Target, a DUF1840 domain-containing protein from Legionella: MLVTFRCDVYPDITMLDDVAIPLLKIMGHSGSVPGAIIAKDVPAALTRLKSAFKQENNSAELTISNPQSEEEDEDVSLETHAFPLIELFSCAAKEKCNILWDKGTKVPF

Starting binder, a nanobody numbered sequentially along its chain: EVQLVESGGGLVQAGGSLRLSCAASGFTAINYIETWYRQAPGKEREWVAAINKDGRLRYADSVKGRFTISRDNSKNTVYLQMNSLKPEDTAVYYCNVIDIPAPGLYLHYWGQGTQVTVSS

Folding the sequences together gives this model.
């Protein structure tokens, strides 16, 4: 299932629910689709999202360089999808916009 | 900042033709799809034609054989040639670019729309 995130100040972002739902849960949401985060709650959600990937990607702050994540496609996909979503949430926080999501827009190909 | 500007809409009689243009600026994506969508009053927005970065084409069944999407890379412009127009083709036509920065990740950029009206 595709999930599309929308706000008035950023392009719509569509991704698979396999990625969208974990990201919503990281932000403190139940992961229900459709859903919304109201403007006043967006900054807290953004902070949680940023913190999660800062902790997972600790290459600049490694205490021990020994462990290499073997979370291949799944981990890379989640972090890669998080970047545009962080930008969408950042714009929404700045402009005080709600964020909504629902079943995604059909994509040709 | 990506900007998409549609043009070429208007009033035309059934059986006539129109060519829509979508000029893109500020777009630097490597993997992408350029798409025309349309929305008639009281209906959901539907895709009509698409061309990917490699030039592969897709059309909705309702327009196959009548509409042709093409791209001029020197002008960063996508065209929709609409022939044999019918009253049911009446809609606002939207240019849409889908940026695909990673597998399964889609960012949609929309133009403002251009009205096409087909009278009988």
């Amino acid at each position: 299932m595709l999930v599309t995130f929308r706000c008035d100040v950023y392009p719509d972002i569509t991704m698979l629910d396999d990625v969208a739902i974990p990201l919503l849960k990281i932000m403190g949401h139940s992961g229900s689709v459709p859903g919304a985060i109201i403007a006043k709650d967006v900054p807290a959600a953004l902070t949680r999202l940023k913190s999660a990937f800062k902790q997972e990607n600790n290459s600049a702050e490694l205490t021990i360089s020994n462990p290499q994540s073997e979370e291949e496609d799944e981990d890379v996909s989640l972090e890669t999808h998080a970047f545009p979503l962080i930008e969408l949430f950042s714009c929404a926080a700045k402009e005080k916009c709600n964020i909504l999501w629902d079943k995604g827009t059909k994509v040709p190909f | 900042e990506v900007q998409l500007v549609e043009s070429g809409g208007g009033l035309v009689q059934a059986g006539g033709s129109l060519r829509l243009s979508c000029a893109a600026s500020g777009f630097t994506a490597i993997n992408y799809i350029e798409t025309w969508y349309r929305q008639a009053p009281g209906k959901e927005r539907e895709w009509v034609a698409a061309i990917n970065k490699d030039g592969r084409l897709r059309y909705a069944d309702s327009v196959k054989g009548r509409f042709t999407i093409s791209r001029d890379n020197s002008k960063n412009t996508v065209y929709l040639q609409m022939n044999s127009l019918k009253p049911e083709d009446t809609a606002v036509y939207y240019c849409n670019v889908i940026d695909i920065p990673a597998p399964g990740l889609y960012l949609h950029y929309w133009g403002q729309g251009t009205q096409v009206t087909v009278s009988s």

The binder's CDR3 runs along the target strand from D12 to T14, pairing backbone to backbone and reaching the helix that carries target H81 and P84. CDR1, CDR2 and framework W47 gather around the target's last residues, P108 and F109. Every structure and outcome here is computed, not measured. Changes are always to the binder, and each trial builds on the incumbent, the best design so far.

Q: Binder Y106 pairs its backbone with target T14 and packs against target T14 and V107. Say whether Y106S raises predicted binding.

A: It doesn't; it lowers it sharply, and no reliable complex emerges. Serine can make the same backbone hydrogen bond, so the lost ring is the likely cause.

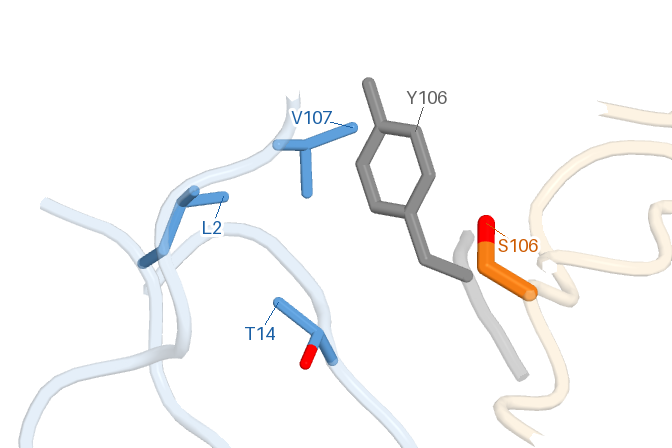
Y106S overlaid on the incumbent's pose near target L2, T14 and V107, with the old side chain gray, the new one orange and target residues blue. The close-ups each come from a single predicted structure, whose polar contacts are dashed; the text follows the consensus of the predictions, so the two can differ.

Q: Binder I51 grazes target F109, L105 packs against target M15, H81 and P84, and L107 against target I13. Would the I51T, L105Y, L107V variant be predicted to bind weaker than the incumbent, or stronger?

A: Weaker, most likely. T51 still grazes target F109, Y105 trades target M15 for I13, and V107 shifts to target P11. Binder I33 gains target P108, and W110 hydrogen-bonds to target D12. The leucines may simply fit better, though no single change can be blamed.

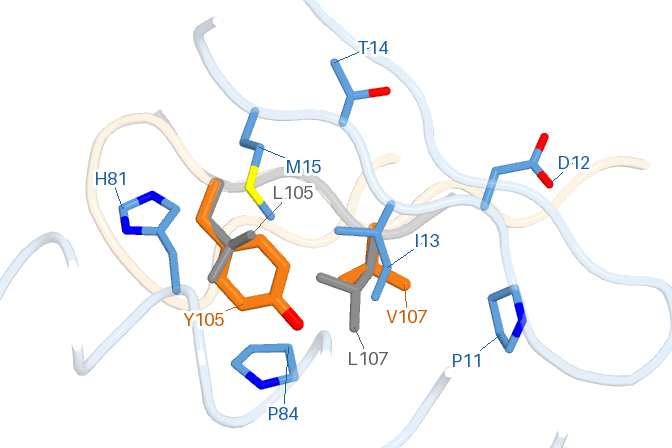
L105Y and L107V near target P11, I13, M15, H81 and P84.

Q: Take binder L105 alone, seated against target M15, H81 and P84. Is the L105W variant expected to bind less well than the incumbent?

A: Yes, much weaker binding is predicted, with no dependable pose. Tryptophan is hydrophobic too, but probably too bulky for this space between strand and helix.

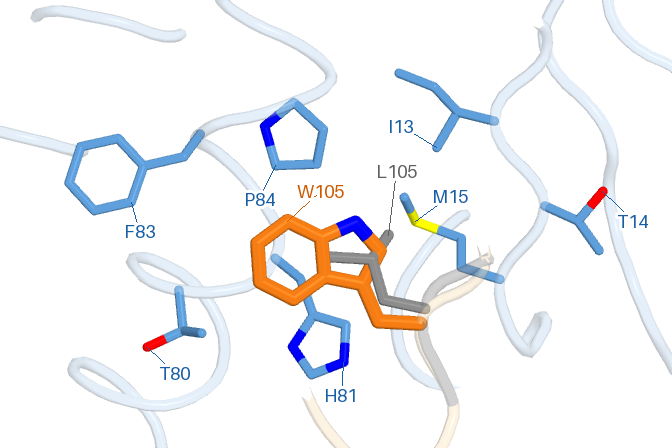
L105W near target M15, H81 and P84.

Q: Binder L57 brushes target F109, L105 meets target M15, H81 and P84, and Y109 rests on target P11. Would the binder be predicted to bind better or worse after L57V, L105W and Y109I?

A: Far worse, apparently, and the pose is uncertain. L105W does this alone, so we learn little about its companions.

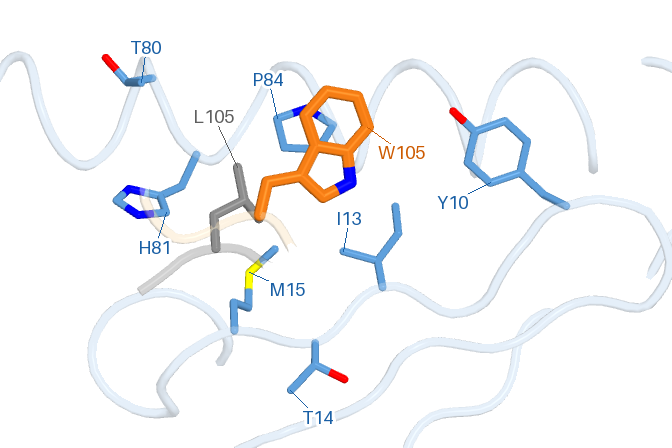
L105W near target I13, M15, H81 and P84.

Q: Binder R56 lies against target F109, and Y106 against target T14 and V107. Does the R56K, Y106F variant show enhanced predicted affinity?

A: No, comparable, so the incumbent stays. Both new residues keep the old contacts, including the backbone bond to target T14, and binder I98 gains target V107. Set beside Y106S, this suggests the ring matters and the hydroxyl is dispensable.

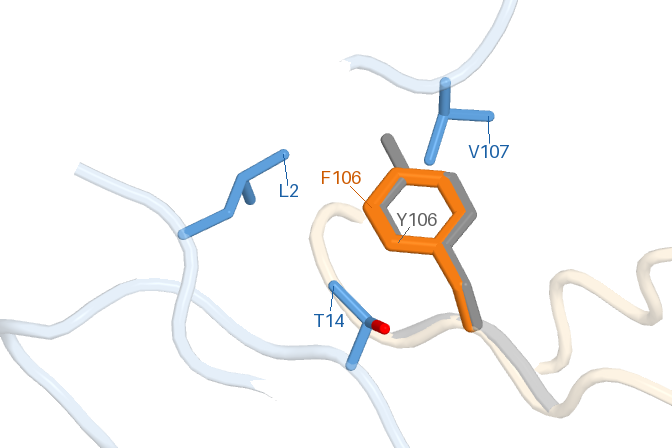
Y106F near target L2, T14 and V107.

Q: Binder L107 packs against target I13. Does L107D leave predicted binding intact?

A: No, it impairs it severely, leaving no credible pose. A carboxylate is costly to bury against isoleucine, and nearby target D12 may repel it too.

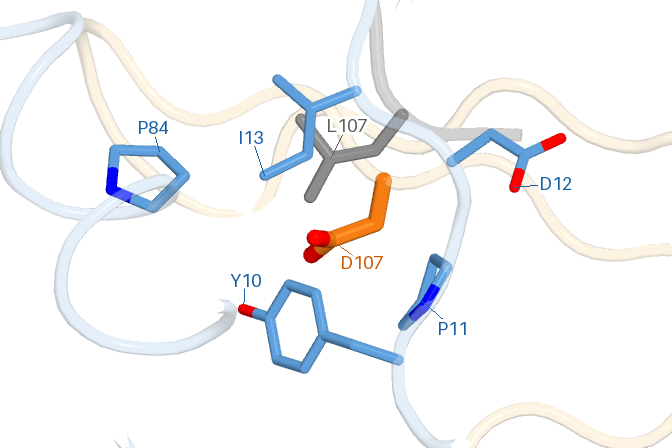
L107D overlaid on the incumbent's pose near target P11, D12 and I13.

Q: Binder H108 packs against target D12 and pairs with its backbone. Say whether H108E raises predicted binding.

A: It doesn't; it lowers it. The backbone bond survives, but two negative charges now sit close together and probably repel. Binder W47 and A50 lose target P108, while I33 gains it and L107 gains target P84.

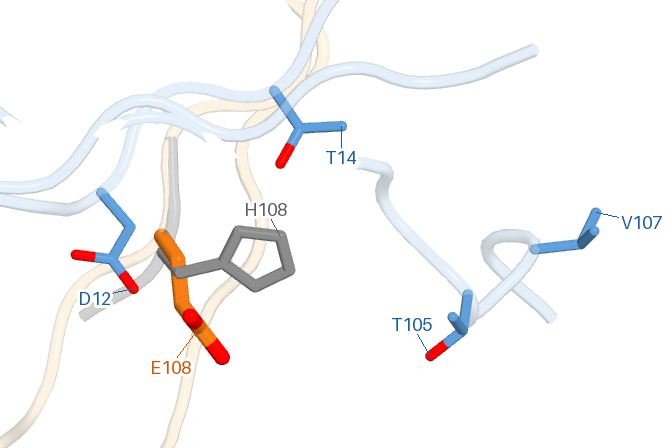
H108E near target D12 and T14.

Q: Binder R58 lies against target F109, and H108 against target D12. Would the R58K, H108F variant be predicted to bind weaker than the incumbent, or stronger?

A: Probably neither; roughly equal, and the incumbent stands. K58 keeps target F109, while F108 keeps the backbone bond and packs against target T14. A neutral ring seems acceptable where an acid is not.

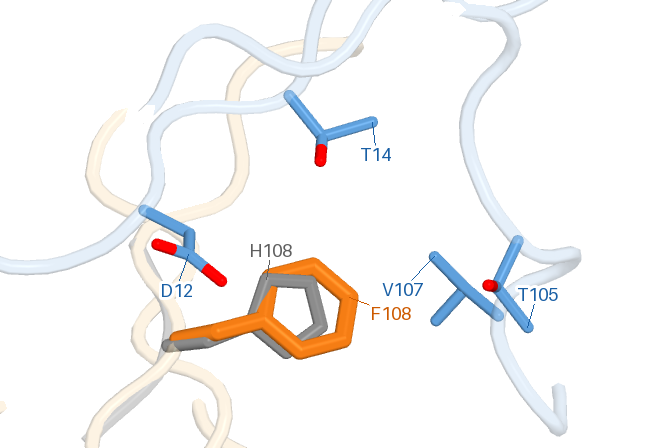
H108F near target D12, T14 and V107.

Q: Binder L57, in CDR2, only brushes target F109. Is the L57T variant expected to bind less well than the incumbent?

A: No; better binding is predicted, and this becomes the incumbent. Threonine makes just as little contact, so its own contacts don't explain the gain. Elsewhere in the new model, binder H108 hydrogen-bonds to target T14, while R56, G104 and L107 sit more loosely.

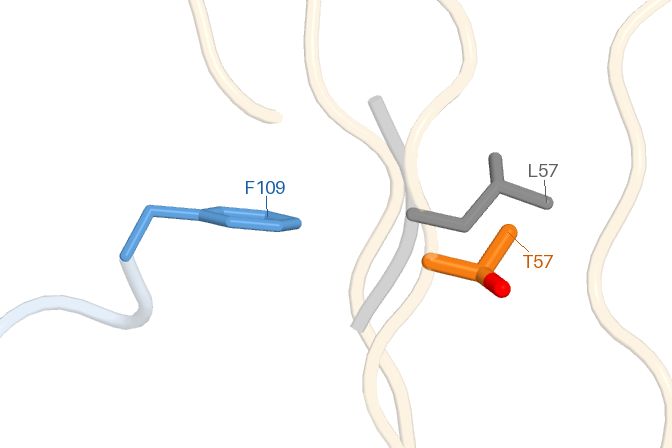
L57T near target F109.

Q: Binder R56 now grazes target F109, Y106 covers target T14 and V107, and H108 engages target D12 and T14. Would the binder be predicted to bind better or worse after R56T, Y106D and H108F?

A: Much worse, apparently. The backbone pairing holds, T56 packs against target F109, and binder I98 and W110 gain target V107 and D12 respectively. But D106 stops packing against target T14, and F108 keeps only its backbone bond. Given the earlier variants, the lost ring at 106 is the leading suspect.

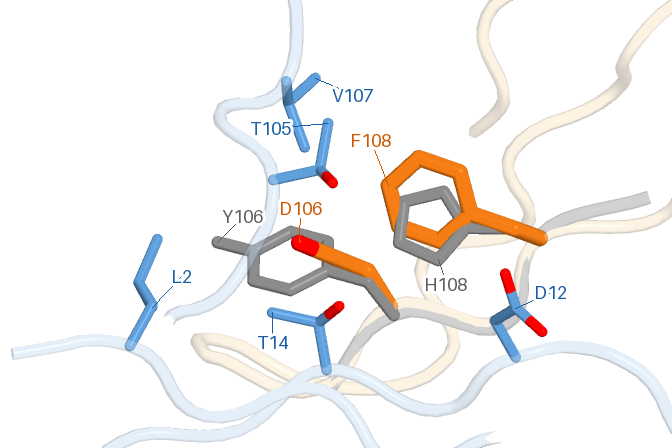
Y106D and H108F near target D12, T14 and V107.

Q: Binder H108 now has a hydrogen bond to target T14 besides its contacts with target D12. Does H108E show enhanced predicted affinity in this setting?

A: No, greatly diminished. Glutamate again sits by target D12, the bond to target T14 disappears, and binder W47 loses target P108. Seeing the loss in two backgrounds supports charge repulsion.

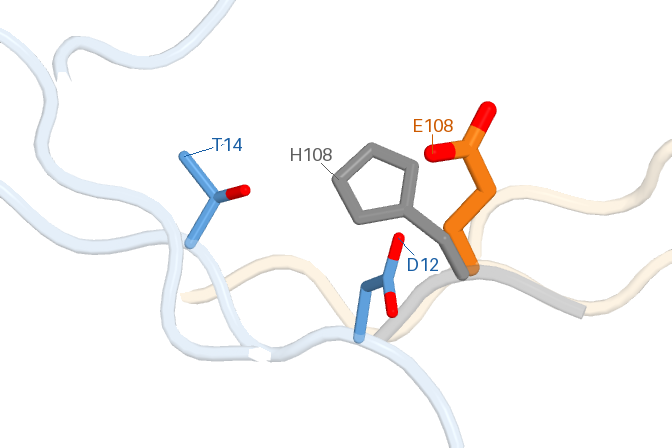
H108E near target D12 and T14.

Q: Binder L105 meets target H81 and P84, L107 skims target D12, I13 and P84, and Y109 rests on target P11. Do L105F, L107N and Y109K leave predicted binding intact?

A: No, they impair it badly, and no trustworthy pose remains. A larger residue at 105 and a polar one at 107 echo earlier losses, but their effects can't be separated from Y109K.

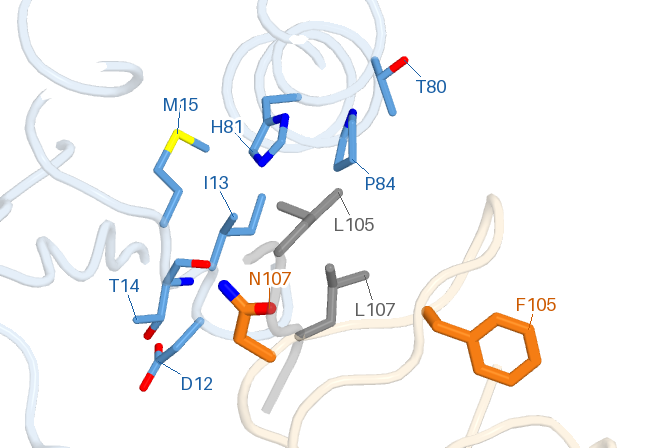
L105F and L107N overlaid on the incumbent's pose near target I13, H81 and P84.

Q: Binder G104 skims target T14, M15, L16 and H81, L107 lies lightly by target I13, and H108 bonds to target D12 and T14. Say whether G104D, L107Y and H108P together raise predicted binding.

A: They don't; they lower it greatly. Contacts do appear: D104 with target L16 and H81, Y107 with target I13, binder Y37 with target T105 and K106, and binder Y106 with target L2. Yet P108 merely packs against target D12, with both hydrogen bonds gone. Proline has no backbone NH, so broken strand pairing plausibly outweighs the additions.

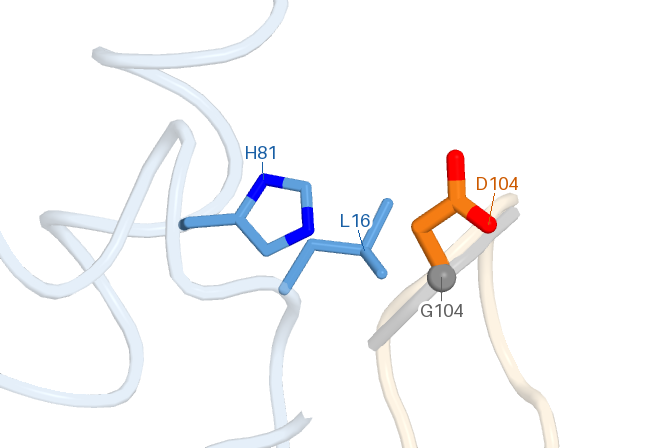
G104D near target L16 and H81.

Q: Binder R56 just reaches target F109, and G104 has only glancing contacts, including target L16. Would the R56N, G104Y variant be predicted to bind weaker than the incumbent, or stronger?

A: Stronger, most likely, and both changes carry forward. N56 packs against target F109 and Y104 against target L16. A ring covering leucine, where glycine offered no side chain, is an appealing explanation, but either change could be responsible.

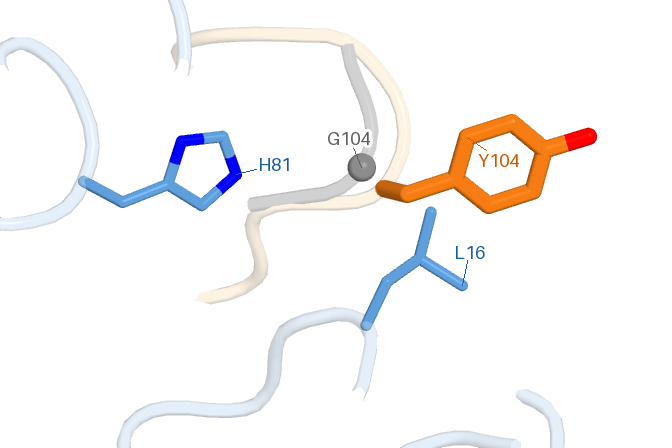
G104Y near target L16 and H81.

Q: Binder Y104 now covers target L16, and L105 meets target M15, H81 and P84. Is the Y104M, L105H variant expected to bind less well than the incumbent?

A: Yes, far weaker binding is predicted, without a reliable pose. Histidine brings polarity to a largely hydrophobic spot, though losing the tyrosine may also contribute.

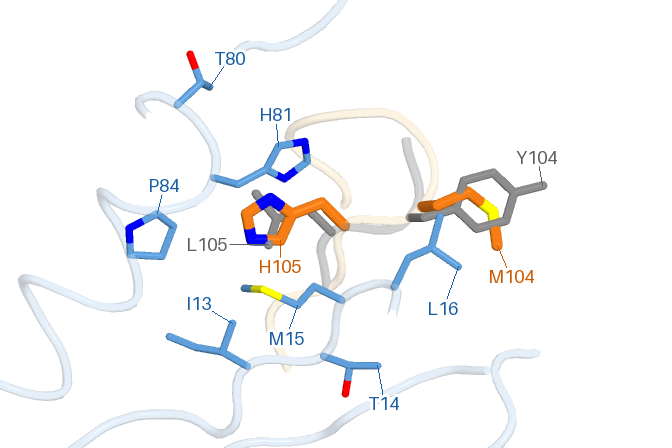
Y104M and L105H near target M15, L16, H81 and P84.

Q: Binder T57 brushes target F109, R58 packs against it, and P101 makes no lasting target contact. Would the binder be predicted to bind better or worse after T57I, R58K and P101L?

A: Better, and all three enter the incumbent. I57 and K58 touch target F109 much as before, while L101 reaches target P84, which binder L107 gives up. Binder T35, Y37 and W47 gain target P108, T105 and K106 respectively. The new hydrophobic contact with the helix may help, although no trial isolates it.

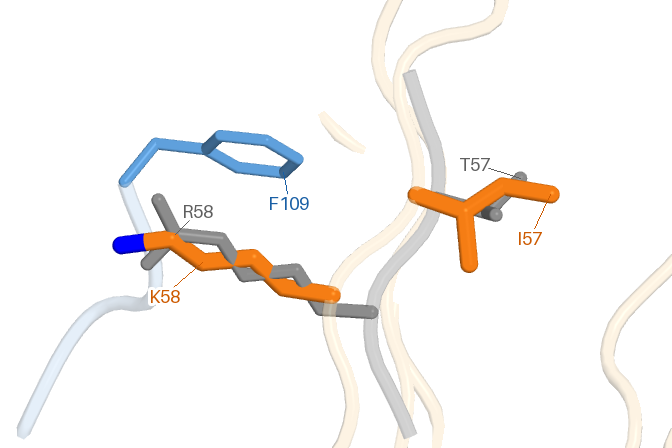
T57I and R58K near target F109.

Q: Binder I33 packs against target P108 and F109, and Y106 against target T14 and V107. Does the I33F, Y106D variant show enhanced predicted affinity?

A: No, sharply diminished, with no convincing pose. Every variant lacking a ring at 106 has fared badly, so I33F can't be judged separately.

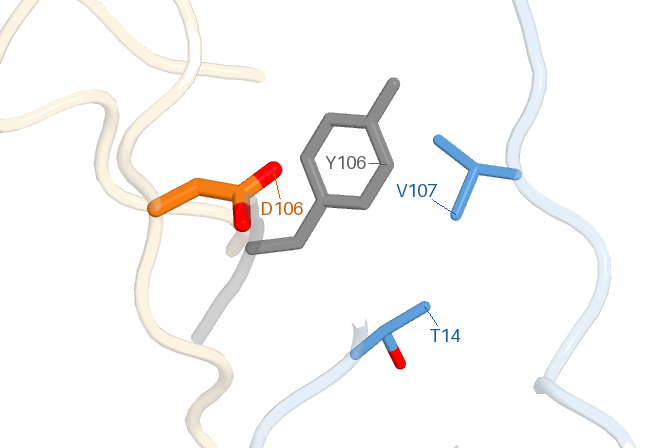
Y106D overlaid on the incumbent's pose near target T14 and V107.

Q: Binder N56 touches target F109, Y106 covers target T14 and V107, and Y109 rests on target P11. Do N56S, Y106S and Y109T leave predicted binding intact?

A: No, they impair it heavily, and the complex can't be placed with confidence. Y106S is enough for that in the starting design and probably is here.

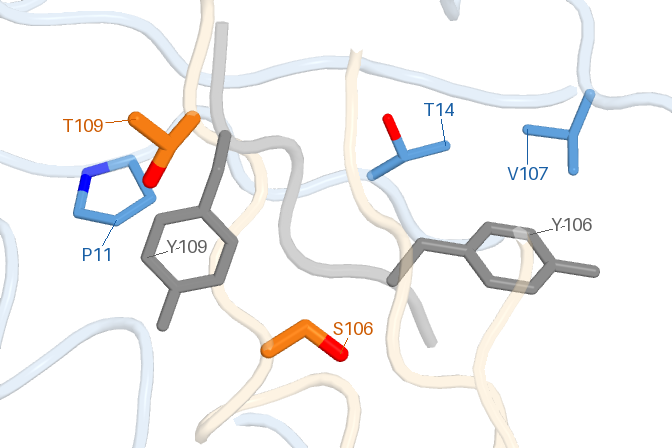
Y106S and Y109T overlaid on the incumbent's pose near target P11, T14 and V107.

Q: Binder L105 sits against target M15, H81 and P84, and Y109 against target P11. Say whether L105P with Y109N raises predicted binding.

A: It doesn't; it lowers it steeply, and no dependable pose is found. Proline may distort the backbone next to the strand pairing, and asparagine removes the ring from target P11; either could matter.

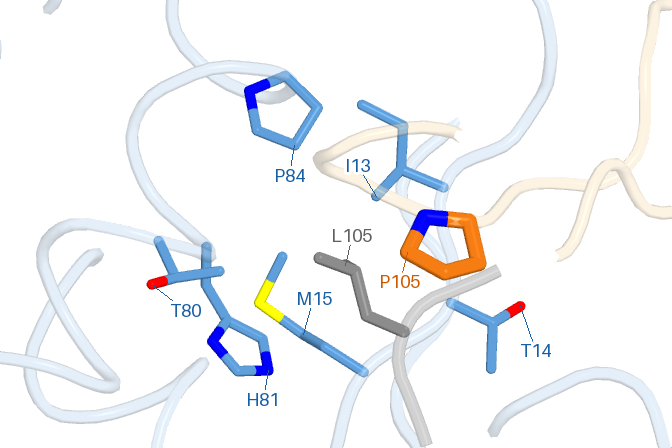
L105P overlaid on the incumbent's pose near target M15, H81 and P84.

The best design overall differs from the start by R56N, L57I, R58K, P101L and G104Y. It has a confidently modelled interface and is predicted to bind far better: EVQLVESGGGLVQAGGSLRLSCAASGFTAINYIETWYRQAPGKEREWVAAINKDGNIKYADSVKGRFTISRDNSKNTVYLQMNSLKPEDTAVYYCNVIDILAPYLYLHYWGQGTQVTVSS

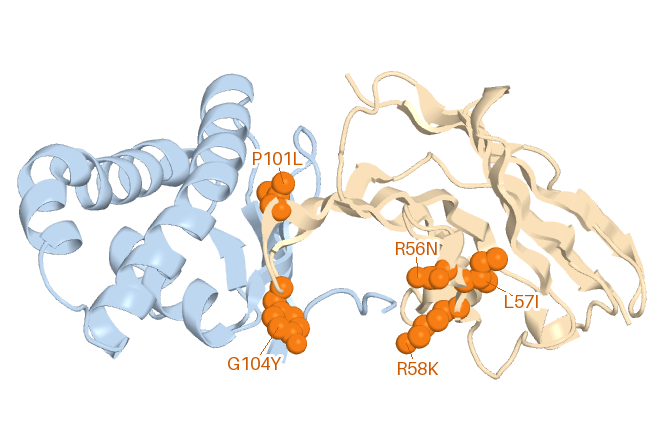
The final complex, target pale blue and binder pale orange, with side chains that differ from the start as orange spheres.

What does this target want? The predictions favor a CDR3 whose positions 106 and 108 pair backbones with target T14 and D12. They favor leucine at binder 105, between strand and helix, an aromatic ring at 106 over target T14 and V107, a hydrophobic residue at 107 against target I13, and histidine or perhaps phenylalanine at 108. Binder Y109 on target P11 seems worth keeping, though it is never changed alone.

Around that core, the favored design adds Y104 against target L16 and L101 against target P84, each supported only in combination. Binder I33, W47, A50 and neighboring CDR2 residues enclose target P108 and F109, with some latitude at 56 to 58. The predictions argue against acids at binder 106 to 108, a small polar residue at 106, extra bulk at 105 and, less certainly, proline at 105 or 108.